# Antibody replacements against a bacterial UPF0033 domain-containing protein

Target, a bacterial UPF0033 domain-containing protein: MKADAILDTLGLYCPMPIVKTAKKIKDLKIGQVLEVISDDEGIKEDMPAWCKRTGNEFLRIEEGEGEYRVYVRKSK

Starting Fv, with heavy chain (HC) and light chain (LC) each numbered sequentially: VH: QVQLVQSGAEVKKPGASVKVSCKASGYLSDDNNINWMRQAPGQGLEWMGWIFVFNGRKKYADKFQGRVTFTLDTSISTAYMELSRLRSDDTAVYYCARDNPDLGSLLYWGQGTLVTVSS VL: DVVMTQSPLSLPVTLGQPASISCRSSQSLHNSRGFIYRHWYLQKPGQSPQLLIYKLSNRASGVPDRFSGSGSGTDFTLKISRVEAEDVGVYYCMQHLGDEFTFGQGTKLEIK

Predicted structure:
Amino acid sequence: MKADAILDTLGLYCPMPIVKTAKKIKDLKIGQVLEVISDDEGIKEDMPAWCKRTGNEFLRIEEGEGEYRVYVRKSK
Amino acid sequence: QVQLVQSGAEVKKPGASVKVSCKASGYLSDDNNINWMRQAPGQGLEWMGWIFVFNGRKKYADKFQGRVTFTLDTSISTAYMELSRLRSDDTAVYYCARDNPDLGSLLYWGQGTLVTVSS
Amino acid sequence: DVVMTQSPLSLPVTLGQPASISCRSSQSLHNSRGFIYRHWYLQKPGQSPQLLIYKLSNRASGVPDRFSGSGSGTDFTLKISRVEAEDVGVYYCMQHLGDEFTFGQGTKLEIK
Repeated sequence: MKADAILDTLGLYCPMPIVKTAKKIKDLKIGQVLEVISDDEGIKEDMPAWCKRTGNEFLRIEEGEGEYRVYVRKSK
Repeated sequence: QVQLVQSGAEVKKPGASVKVSCKASGYLSDDNNINWMRQAPGQGLEWMGWIFVFNGRKKYADKFQGRVTFTLDTSISTAYMELSRLRSDDTAVYYCARDNPDLGSLLYWGQGTLVTVSS
Repeated sequence: DVVMTQSPLSLPVTLGQPASISCRSSQSLHNSRGFIYRHWYLQKPGQSPQLLIYKLSNRASGVPDRFSGSGSGTDFTLKISRVEAEDVGVYYCMQHLGDEFTFGQGTKLEIK
């Protein structure tokens, strides 16, 4: 999936992937897509919840080789 | 400056449960974990696990899996740790601590709660 | 399980002299970025633990520059260049291993 920005959170653990996502998404324009790269398994639960709480759109998650690529659209 | 204020000392019998509270002086930030540690008399610190304030997701240390439960009441900025099936070797001071995400470390600690388990 | 071994466990020091405390992890584990977060805490008599050093070598706010941290591989060290009376207490190393934390056994620093 194509993204407008990439946030690398490899090696970081809860809560850091969410904290960094919240900071990074402020740099995006509404409608843009952020790719968040993580090796924290908890992101599968945390990111959808964060999107629901903040009004941003959870698009998909791609998993391979112990890594997660999470795609979020800035909606607010 | 964040302060964490814990509930008072408790005396319990073996087989009972204890629930320790940890109240933040302001508001419990969504972007933090609350960690729980204990320290038996004359012994070192032992990590028990964490709860993510944002969504209540938990991690328990293997030693406590099945006996410990972490909960939150965000309406009163309070975290709870409940330890069941108490034994005499559960006698300890129990601490809560809030991480600081930028430091990746436990910055703010509660004052501790002494739990005594005696027959 | 990961074991954090501190040395020494008891450390009597003369005022004004240097002190060194070492900590060793039983596992040489790195994540994909090589991050292993390593910290030092001090528990003064009758007090809760307080953060001294975070992420190997960074001093927490208000910590004097006579405290320093360093390390590589499975080993990391806390040094006090000149011990003062207020430094008395038990020092703990702590490591993040994945999303789990492990403390060392503690080093009791005393003035002799």

All structures and changes in binding described here are computed predictions, not measurements.

## The light-chain loops and HC CDR-H2

LC D99T, in CDR-L3, is expected to reduce affinity relative to the starting design, which serves as the baseline. LC Asp99 grazes target Tyr13, whereas threonine makes no lasting contact. Other contacts also disappear: HC Pro101 with target Val19, LC Phe35 with target Gly11, and the salt bridge from HC Asp102 to target Lys23. The aspartate may help position the surrounding loops.

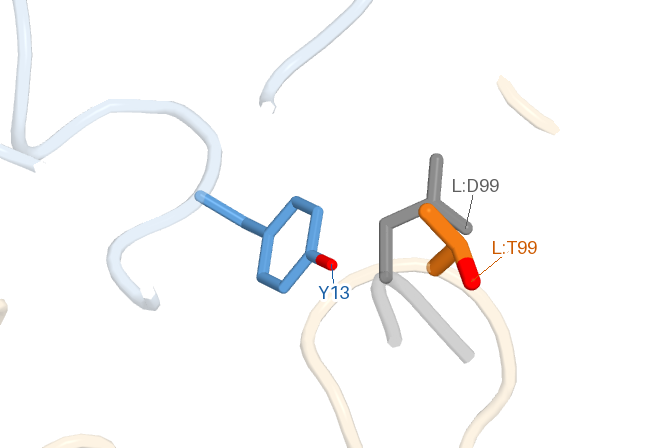
LC D99T beside target Tyr13, with the old side chain in gray, the new in orange and the target in blue. Only one of the repeated predictions is pictured each time, with dashes for its possible hydrogen bonds; the text follows the consensus of the predictions, so the two can differ.

HC R57T with LC S32H scores far below the baseline. HC Arg57, in CDR-H2, lies against target Gly42 and Glu45 and forms a salt bridge with Asp46, while LC Ser32, in CDR-L1, hydrogen-bonds to target Asp39. The mutant cannot be placed reliably on the target. Losing a positive charge beside an acidic patch is a plausible cause, but either replacement could be responsible.

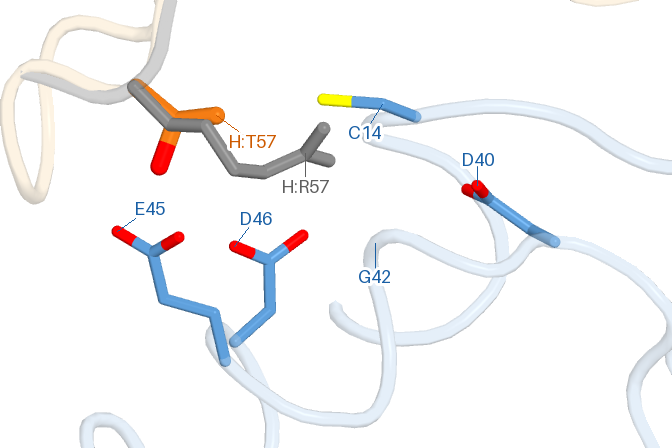
HC R57T overlaid on the baseline pose, near target Gly42, Glu45 and Asp46.

Lower affinity is expected from LC N31V, in CDR-L1. The asparagine rests against target Gly11, and valine holds no steady contact. Glycine leaves its backbone exposed, which may suit a polar amide better than a branched hydrocarbon.

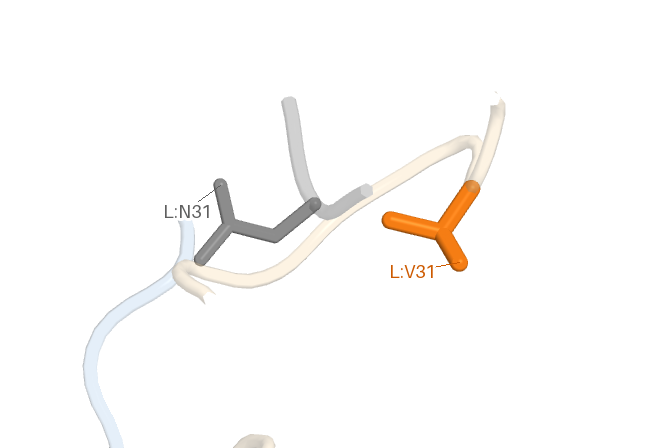
LC N31V, with the baseline binder overlaid on the mutant pose.

LC N31I also scores below the baseline. Isoleucine likewise loses target Gly11, and a new salt bridge between LC Arg33 and target Glu67 does not compensate. Both results suggest that this site disfavors nonpolar side chains that branch near the backbone.

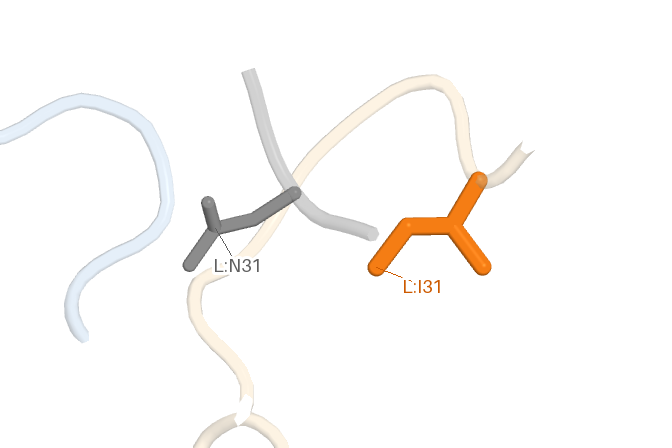
LC N31I, with the baseline binder overlaid on the mutant pose.

Together, HC R57G and LC S32E are expected to reduce affinity sharply. No dependable pose emerges, so the explanation rests on the old contacts. Glycine removes the side chain that pairs with target Asp46, and glutamate would put a negative charge near target Asp39. Either could hurt.

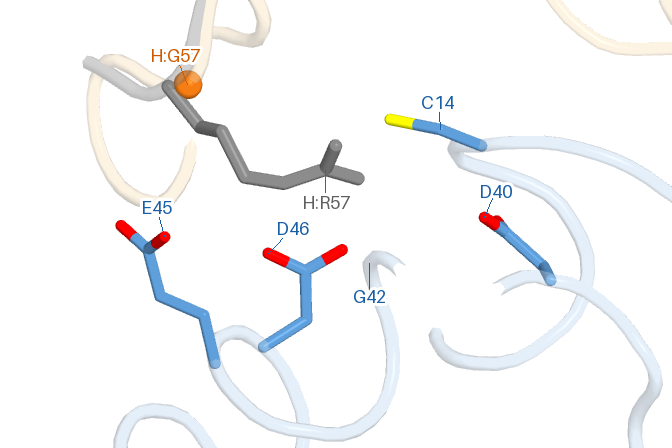
HC R57G overlaid on the baseline pose, near target Gly42, Glu45 and Asp46.

The CDR-H2 pair HC F52M and HC R57K scores far below the baseline. HC Phe52 covers target Cys14, Pro15 and Asp46, and the mutant's placement is uncertain. Methionine stays hydrophobic and lysine stays positive, so the shape of the ring, the guanidinium group or both probably matters.

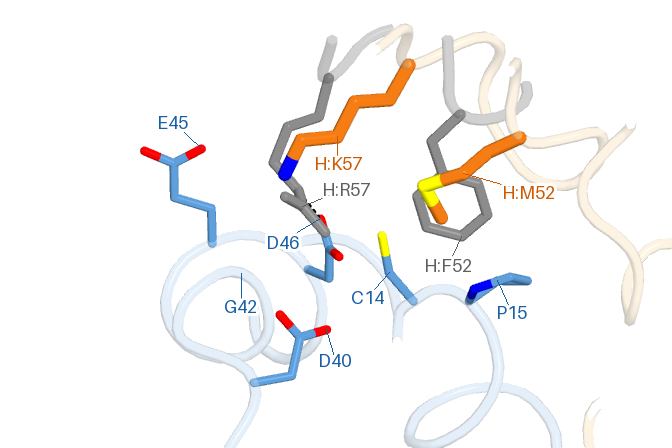
HC F52M and HC R57K near target Cys14, Pro15, Glu45 and Asp46.

## HC CDR-H1, HC CDR-H3 and LC CDR-L1

In CDR-H1, HC D30V is expected to reduce affinity. The aspartate forms a salt bridge with target Arg53, which valine only brushes, and HC Pro101 also slips off target Pro15. The missing charge pair is the simplest explanation.

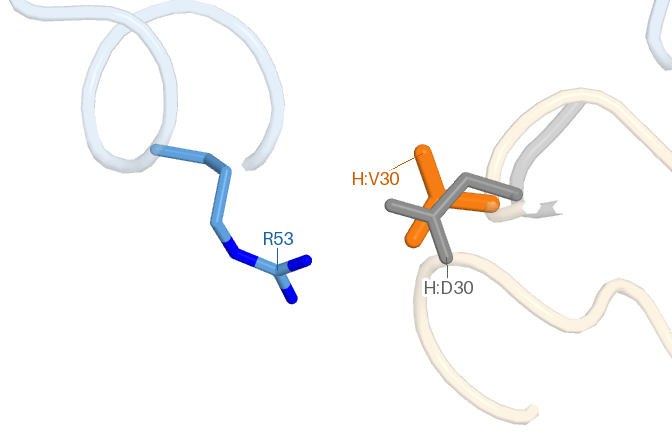
HC D30V beside target Arg53.

A mutant carrying HC F52L and HC P101N scores far below the baseline. HC Pro101, in CDR-H3, sits on target Pro15, Met16 and Val19, sharing Pro15 with HC Phe52. The new pose is too uncertain to read. A smaller side chain at one site and a polar one at the other may cover this nonpolar surface poorly, though their effects cannot be separated.

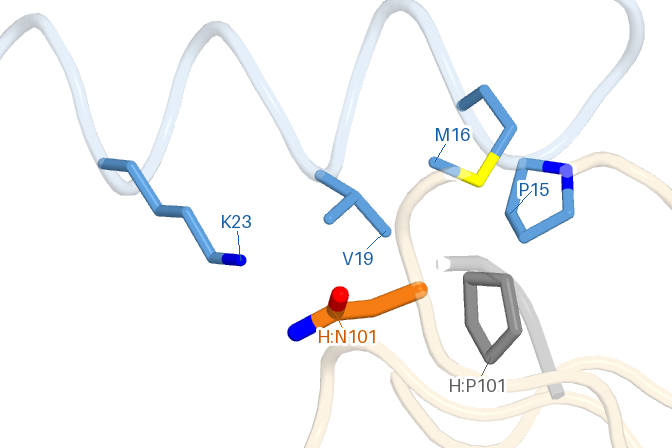
HC P101N near target Pro15, Met16, Val19 and Lys23.

Reduced affinity is expected for LC R33F with LC Y37I, both in CDR-L1. LC Arg33 forms a salt bridge with target Asp8 and leans on Leu10, whereas phenylalanine only skims target Gly11 and Asp39. Isoleucine gives up the faint contact of LC Tyr37 with target Gly11 and Leu12. Both losses may contribute.

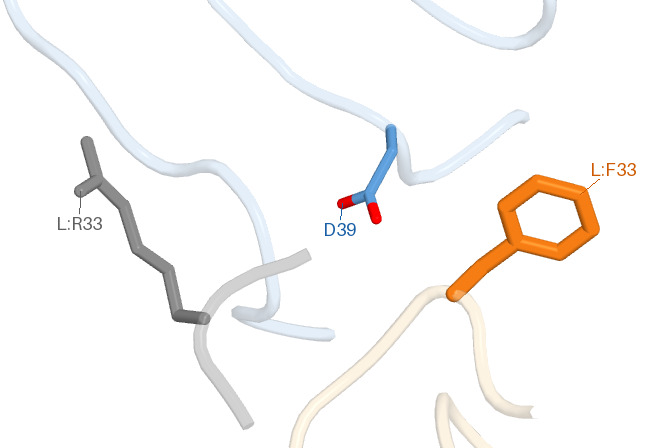
LC R33F near target Asp39, with the baseline binder overlaid on the mutant pose.

HC P101W scores about level with the baseline and is not kept. Tryptophan retains target Met16 and Val19 and trades Pro15 for Lys23, while HC Asp102 loses its salt bridge to that lysine. There appears to be room for a large ring, whose packing may offset the lost contacts.

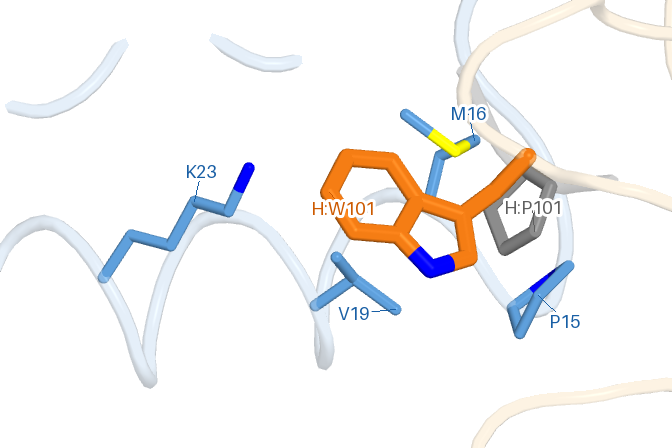
HC P101W near target Pro15, Met16, Val19 and Lys23.

## The target helices around Trp50 and Val19

HC F54L, in CDR-H2, is expected to enhance affinity greatly and becomes the baseline. Phenylalanine lies against target Ala49, Trp50 and Arg53. Leucine contacts Asp46, Ala49 and Trp50 on the same helix and keeps the backbone hydrogen bond to Arg53. HC Asp30 gains packing against target Arg53, as does HC Asn33 against target Pro15. The smaller hydrophobic side chain may let the neighboring loops settle closer.

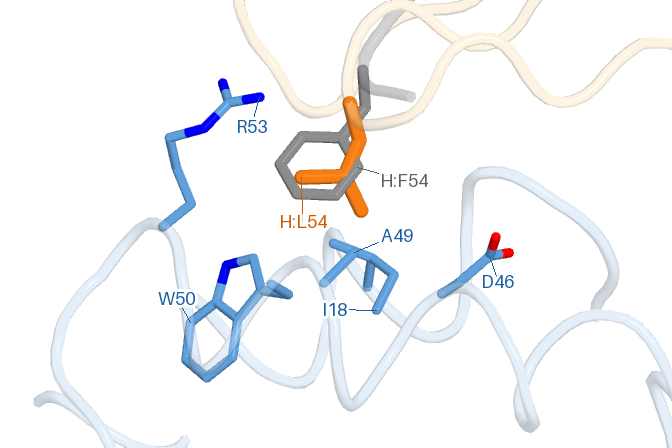
HC F54L among target Ile18, Asp46, Ala49, Trp50 and Arg53.

Against this new baseline, HC L54T scores lower. Threonine still meets target Ala49 and Trp50 but loses Asp46 and the backbone hydrogen bond to Arg53. HC Asp31 leaves target Val19 for Ile18, adding a hydrogen bond to Trp50 and a salt bridge to Arg53, without making up the difference. Leucine stays, apparently fitting better than either a bulky ring or a short polar side chain.

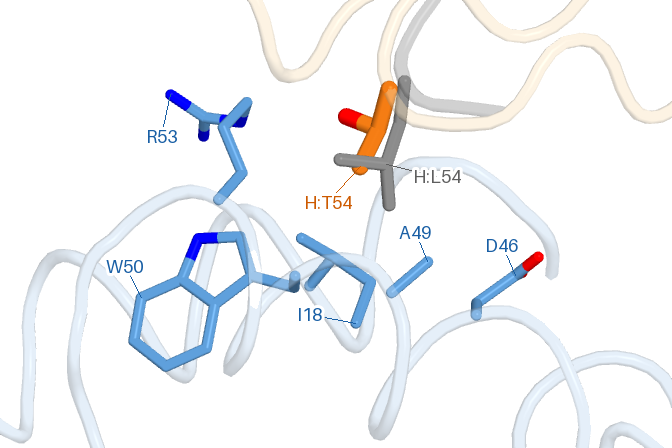
HC L54T among target Ile18, Asp46, Ala49, Trp50 and Arg53.

HC D31L with LC R33K scores above the baseline, and both replacements are carried forward. HC Leu31, in CDR-H1, rests on target Val19 just as the aspartate does. LC Arg33 by now only grazes target Tyr13, and so does lysine. These unchanged contacts do not explain the gain. Leucine is a more natural partner for valine, but neither replacement is tested alone.

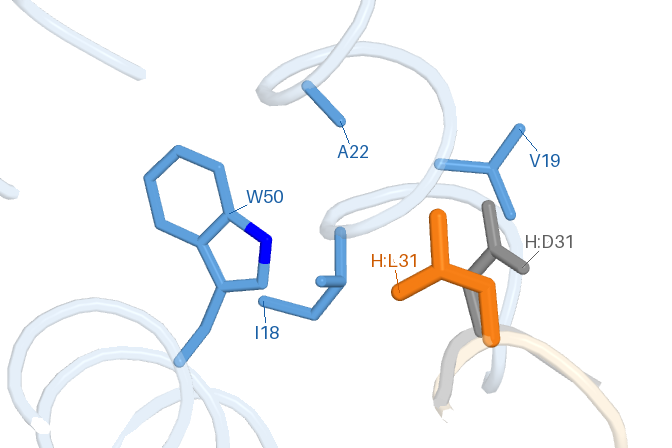
HC D31L near target Ile18, Val19, Ala22 and Trp50.

## Target Cys14, Pro15 and the acidic patch

A large reduction in affinity is expected from HC F52N. In the current baseline, the ring spans target Cys14, Pro15, Ile18 and Asp46. Asparagine keeps only Cys14, and HC Pro101 loses target Pro15 too. This single replacement supports the inference that a broad nonpolar face is needed here, in line with the methionine and leucine double mutants.

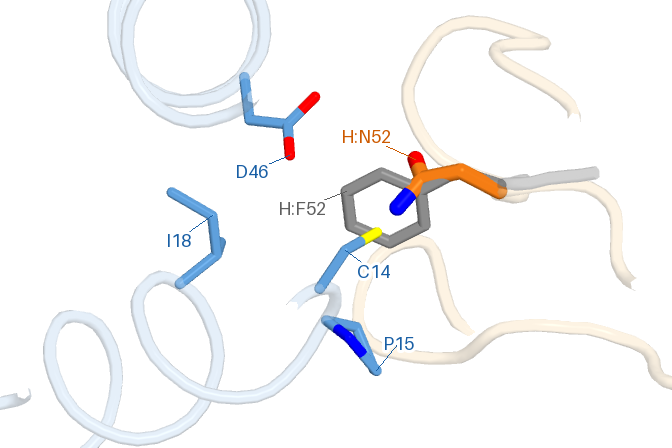
HC F52N near target Cys14, Pro15, Ile18 and Asp46.

HC R57N combined with HC D102Q scores far below the baseline. Asparagine turns the arginine's salt bridges with target Glu45 and Asp46 into hydrogen bonds and loses its packing on Gly42 and Glu45. In CDR-H3, glutamine gives up the salt bridge to target Lys23, merely brushing it and Val19. HC Leu54 gains target Arg53, while HC Phe52 loses target Ile18. Neutral amides seem to be poor substitutes for at least one of these charges.

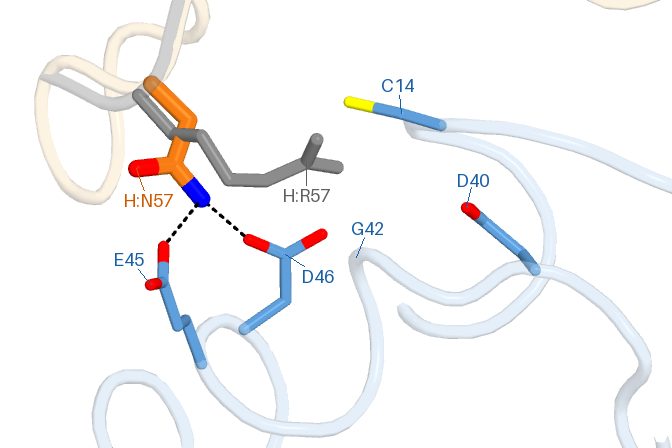
HC R57N near target Gly42, Glu45 and Asp46.

HC N33L, in CDR-H1, is expected to leave affinity about unchanged, and the baseline stands. Asparagine hydrogen-bonds to the backbone of target Cys14. Leucine instead presses against Cys14 and Pro15, while HC Phe52 loses target Ile18. The gains and losses appear to cancel.

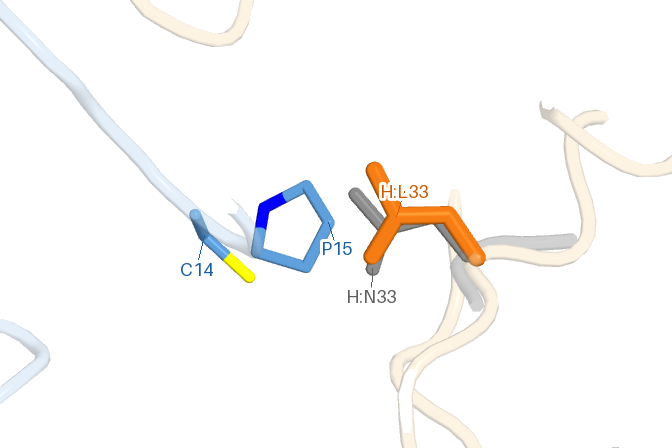
HC N33L beside target Cys14 and Pro15.

## The whole interface

The best design carries HC D31L, HC F54L and LC R33K. It scores far above the starting Fv, and its interface is predicted with confidence.

Final sequence: VH: QVQLVQSGAEVKKPGASVKVSCKASGYLSDLNNINWMRQAPGQGLEWMGWIFVLNGRKKYADKFQGRVTFTLDTSISTAYMELSRLRSDDTAVYYCARDNPDLGSLLYWGQGTLVTVSS VL: DVVMTQSPLSLPVTLGQPASISCRSSQSLHNSKGFIYRHWYLQKPGQSPQLLIYKLSNRASGVPDRFSGSGSGTDFTLKISRVEAEDVGVYYCMQHLGDEFTFGQGTKLEIK

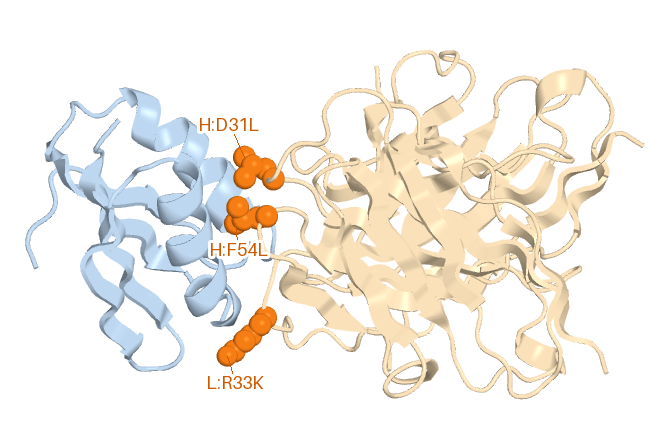
The final complex, with the target in pale blue, the binder in pale orange and the side chains that differ from the start as orange spheres.

The predictions favor a hydrophobic center built on CDR-H2: an aromatic ring at HC 52 over target Cys14, Pro15 and Ile18, and a medium-sized aliphatic side chain at HC 54 against target Ala49 and Trp50. HC Trp50 adds cover on target Cys14, and HC Leu31 and HC Pro101 meet target Val19. Tryptophan at HC 101 and leucine at HC 33 are tolerated without benefit.

Around this center, they favor complementary charges: HC Asp30 for target Arg53, HC Arg57 for target Glu45 and Asp46, and HC Asp102 for target Lys23. Evidence for the last two comes only from double mutants. In the final model, the light chain meets the target's Gly11 to Tyr13 loop through LC Phe35 and LC Asp99.

The predictions argue against neutralizing those charged residues, placing short polar side chains at HC 52 or HC 54, and putting valine or isoleucine at LC 31.